# Antibody mutations at a loop and helix of a viper snaclec

A loop glutamate, held by several residues of the starting antibody's CDR-H3, marked the binding site on snaclec coagulation factor X-activating enzyme light chain 1 from Daboia siamensis. All structures and binding effects described here, however plausible, were computed rather than measured.

Target: VLDCPSGWLSYEQHCYKGFNDLKNWTDAEKFCTEQKKGSHLVSLHSREEEEFVVNLISENLEYPATWIGLGNMWKDCRMEWSDRGNVKYKALAEESYCLIMITHEKEWKSMTCNFIAPVVCKF

Starting Fv: VH: QVQLVQSGAEVKKPGSSVKVSCKASGYTFTGYAMHWVRQAPGQGLEWIGVIFIPLDITAYNQKFKGRATITADKSTSTAYMELSSLRSEDTAVYYCARFQRKYSWRGSTKDVWGQGTLVTVSS VL: QIQLTQSPSSLSASVGDRVTITCSASSSVKYMYWYQQKPGKAPKAWIYKTSNLASGVPSRFSGSGSGTDYTLTISSLQPEDFATYYCQQDYGDLWTFGGGTKVEIK

Numbering is sequential along each chain, and antibody residues are marked VH or VL. Initially, VH residues 101–104 gathered around that glutamate, target Glu62. CDR-H2 covered target Leu22, Tyr63, Pro64, Ile102 and His104, while VL met the target helix at Asn55 and Glu59. Each variant was made from, and compared with, the best design so far, called the template.

## CDR-H2 and the charged contacts

VH F52W+P54V was predicted to leave binding about the same. VH Trp52 kept the packing on target Tyr63 and Pro64 and, with its larger ring, also reached His104. VH Val54 lay against target Leu22 and Tyr63 as proline had. Both replacements preserved the hydrophobic character of the patch, and the starting design remained the template.

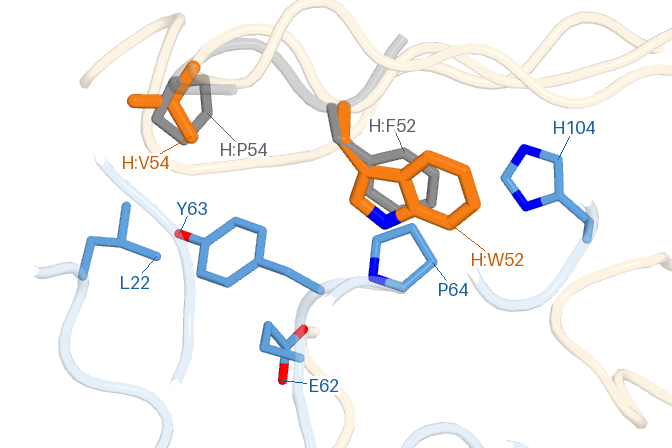
VH F52W+P54V, with old side chains in gray, new ones in orange, and target Leu22, Glu62, Tyr63, Pro64 and His104 in blue. Each close-up shows one of several predicted models, with close polar atoms joined by dashes; the text goes by what most predictions agree on, which may be fewer bonds.

VH R101N + VL K30R was inferior by the score and was dropped. In the template, VH Arg101 rested on target Glu62 and VL Lys30 formed a salt bridge with target Glu59. The variant could not be placed reliably, so its contacts offered no explanation.

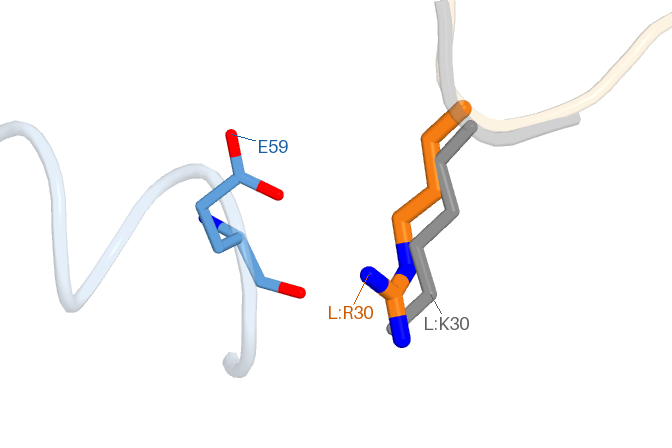
VL K30R near target Glu59, with the old binder superimposed on the new pose.

VH A59H + VL K30Y was far less likely to bind, by the model, and was discarded. It enlarged the small VH residue lying against target His104 and removed the VL charge paired with target Glu59. Crowding or the lost ion pair might have mattered, but the pose was too uncertain to tell.

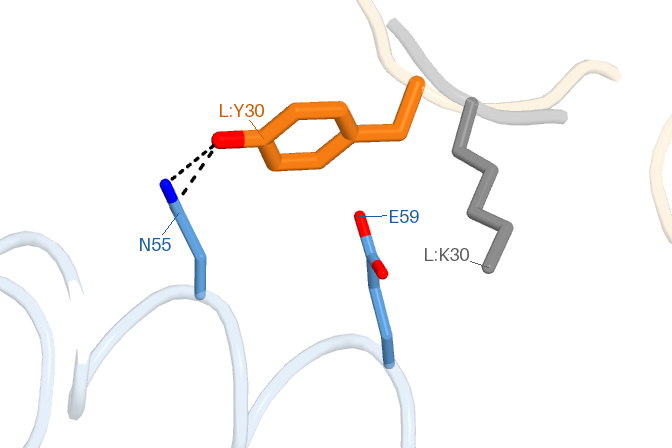
VL K30Y beside target Asn55 and Glu59.

VH R101E alone was computed to be unfavorable and was not kept. The new glutamate still lay against target Glu62, bringing two negative charges together, and VH Lys102 lost its backbone hydrogen bond to that residue. Repulsion probably outweighed the new bonds from the backbone of VH Gly31 and Tyr32 to target Tyr63.

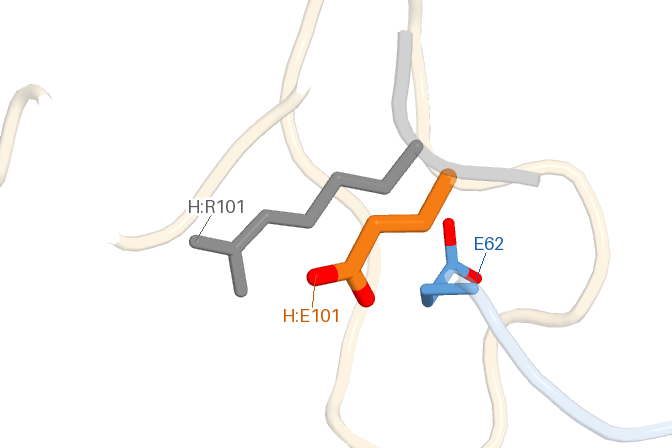
VH R101E next to target Glu62.

## CDR-L3 and CDR-H3 at the Glu62 loop

VH Q100S + VL D93F was predicted to improve binding and became the template. VL Asp93 had only grazed target Pro64 and Thr103, whereas phenylalanine spread across target Ile57, Ser58, Glu62, Tyr63 and Pro64, a partly nonpolar surface plausibly suited to a ring. VL Tyr91 also gained a hydrogen bond to target Glu59. VH position 100 made no persistent contact before or after, but neither mutation could be credited alone.

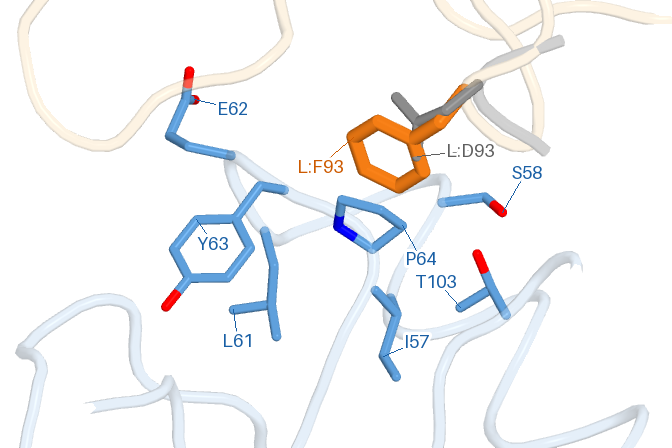
VL D93F among target Ile57, Ser58, Leu61, Glu62, Tyr63, Pro64 and Thr103.

VH F99P + VL F93D was roughly equivalent by the score, and the template stood. Restoring the VL aspartate erased the ring's contacts, while VH position 99 engaged the target in neither form. New packing by VH Leu55 and Ile57 may have compensated, but the result cautioned against treating VL Phe93 as essential.

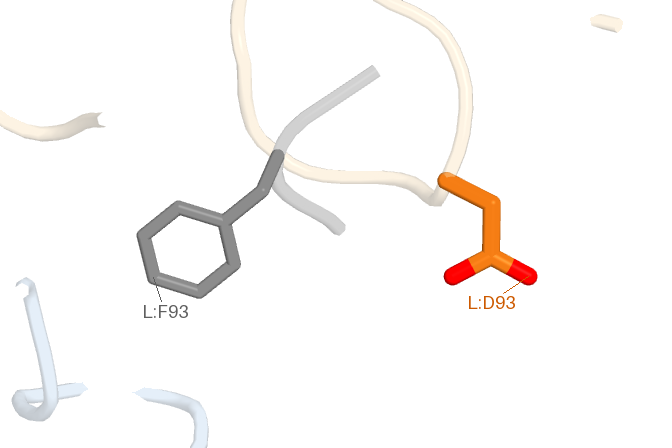
VL F93D, with the old binder overlaid on the new pose and no target residue near enough to draw.

VH K102T was superior by the score and was carried forward. The lysine had no stable contact in this template, but threonine hydrogen-bonded to target Glu62 through both backbone and side chain. VH Ser100 now also bonded to that glutamate, and VH Arg101 to the backbone of target Ser58 and Leu61. A short hydroxyl side chain apparently organized donors around the carboxylate better than a long, flexible cation did.

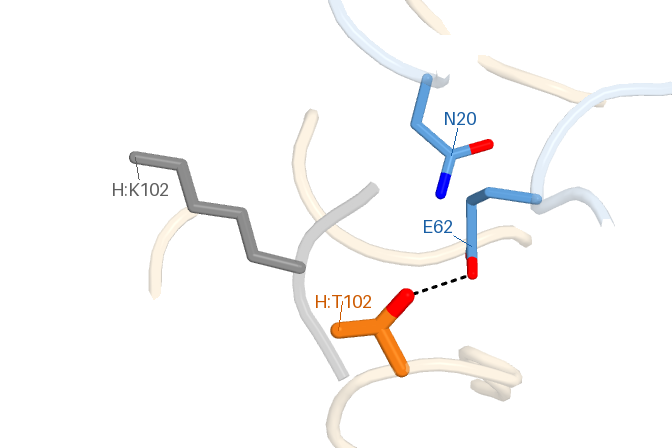
VH K102T with target Asn20 and Glu62, the old binder superimposed on the new pose.

## The target helix and the CDR-H2 patch

VH P54M + VL Y91K was computed to be about neutral and was not adopted. VH Met54 kept the contact with target Leu22 and extended to Ile116. VL Lys91 only brushed the helix, giving up the tyrosine's hydrogen bonds to target Asn55 and Glu59. A gain and a loss may have cancelled.

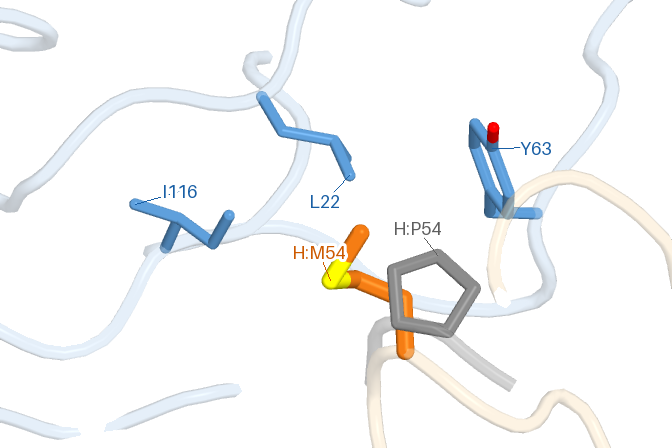
VH P54M beside target Leu22, Tyr63 and Ile116.

VH R101Q + VL K30Y was predicted to impair binding severely and was rejected. VH Gln101 bonded to target Tyr63 but lacked the arginine's bonds to target Ser58, Leu61 and Glu62. VL Tyr30 stayed against target Glu59 without the lysine's bond to Asn60, and CDR-H2 lost some packing. Both mutations removed positive charge near target glutamates, so either could have been responsible.

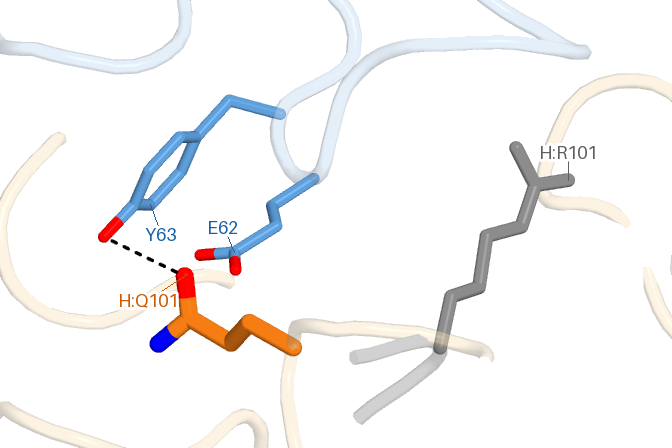
VH R101Q near target Glu62 and Tyr63, with the old binder overlaid on the new pose.

VH W105E + VL K30N was expected neither to help nor to hurt appreciably, leaving the template unchanged. Neither residue at VH position 105 held a lasting contact. VL Asn30 kept the packing on target Glu59 and the bond to Asn60, and added a bond to the Glu59 backbone, suggesting that a neutral amide could stand in for lysine.

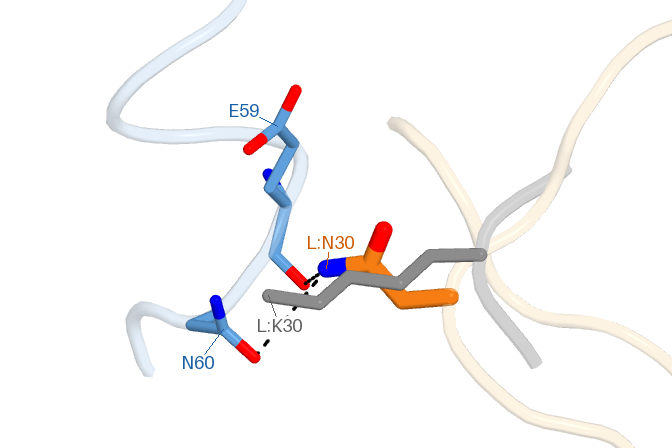
VL K30N with target Glu59 and Asn60.

VH F52I+A59Q was computed to be strongly unfavorable and was set aside. VH Ile52 still touched target Tyr63 and Pro64, and VH Gln59 even added a hydrogen bond to target His104. However, VH Pro54 left target Leu22, VH Leu55 left target Pro118, and VL Tyr91 lost its bond to target Glu59. CDR-H2 may have been seated less well, although these contacts did not explain so large a drop.

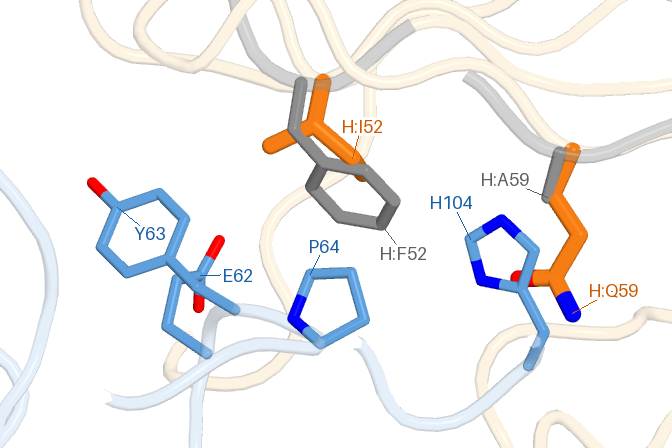
VH F52I+A59Q against target Glu62, Tyr63, Pro64 and His104.

VL K30N alone was about as likely to bind as the template, by the model, and was not retained. Asparagine still rested on target Glu59 and exchanged the bond to Asn60 for one to the Glu59 backbone. A positive charge at this position therefore appeared dispensable in this template.

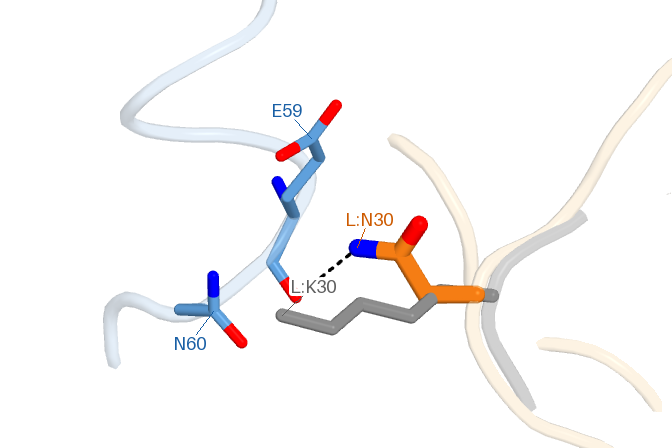
VL K30N beside target Glu59 and Asn60.

VH P54V+Y103R was expected to help slightly and became the template. VH Val54 touched target Tyr63 as well as Leu22, where proline had reached only Leu22, although VH Phe52 lost its own contact with that tyrosine. VH position 103 had no consistent contact before or after. Valine packing or added positive charge might have supplied the small gain, but the two were not separated.

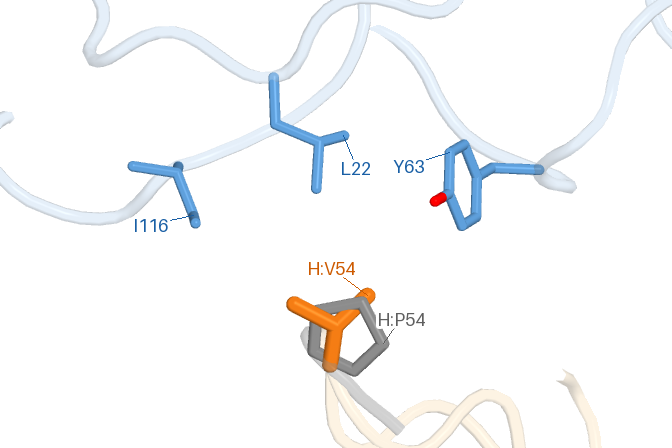
VH P54V with target Leu22, Tyr63 and Ile116.

VL G92Y was predicted to make little difference to binding and was not carried forward. Glycine had scarcely reached the target, whereas tyrosine lay on target Val54 and Ser58 and hydrogen-bonded to Asn55. Neighboring VL Tyr91 lost its bond to target Asn55 and regained one to Glu59, so the added ring seemed partly to redistribute existing contacts.

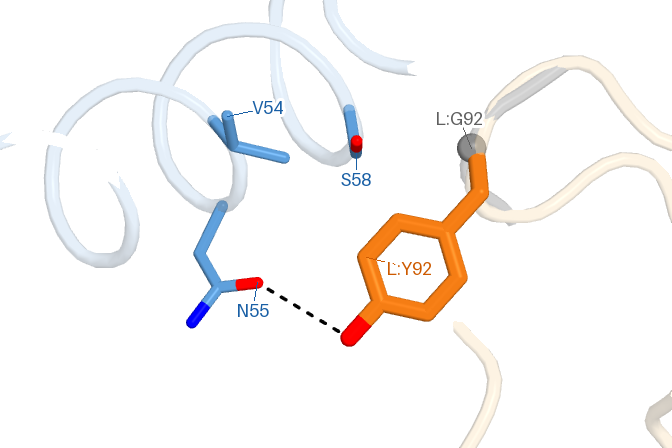
VL G92Y against target Val54, Asn55 and Ser58.

## The interface as a whole

The best design combined VH P54V+Q100S+K102T+Y103R with VL D93F. It was far superior to the start by the score, and its interface was predicted with confidence.

Final Fv: VH: QVQLVQSGAEVKKPGSSVKVSCKASGYTFTGYAMHWVRQAPGQGLEWIGVIFIVLDITAYNQKFKGRATITADKSTSTAYMELSSLRSEDTAVYYCARFSRTRSWRGSTKDVWGQGTLVTVSS VL: QIQLTQSPSSLSASVGDRVTITCSASSSVKYMYWYQQKPGKAPKAWIYKTSNLASGVPSRFSGSGSGTDYTLTISSLQPEDFATYYCQQDYGFLWTFGGGTKVEIK

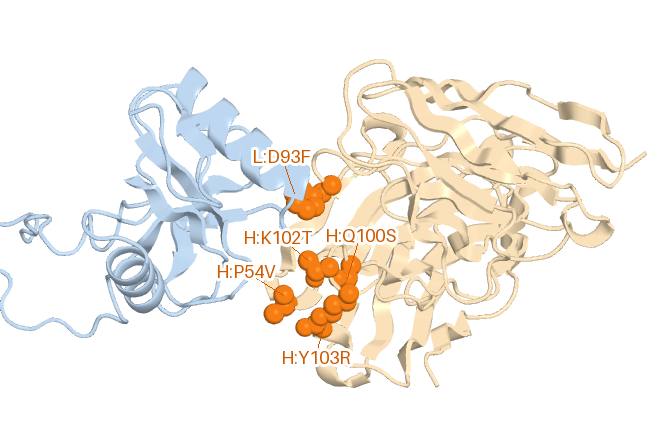
The final complex, with the target in pale blue, the binder in pale orange and side chains differing from the start as orange spheres.

The predictions favored hydrogen-bond donors around target Glu62: hydroxyls at VH Ser100 and Thr102, with VH Arg101 reaching the adjacent target backbone. Threonine had the clearest support, having been introduced alone. Nonpolar residues flanked this center, with VH Phe52, Val54, Leu55 and Ile57 covering target Leu22, Tyr63, Pro64 and Ile102, and small VH Ala59 lying against target His104. Aromatic VL Tyr91 and Phe93 met the helix and loop, although each was replaced in a paired variant at little predicted cost.

The predictions argued most directly against an acid at VH position 101, and every variant lacking that arginine fared worse. Larger residues at VH position 59, isoleucine at VH position 52 and tyrosine at VL position 30 also appeared best avoided, though each was tested only alongside another mutation.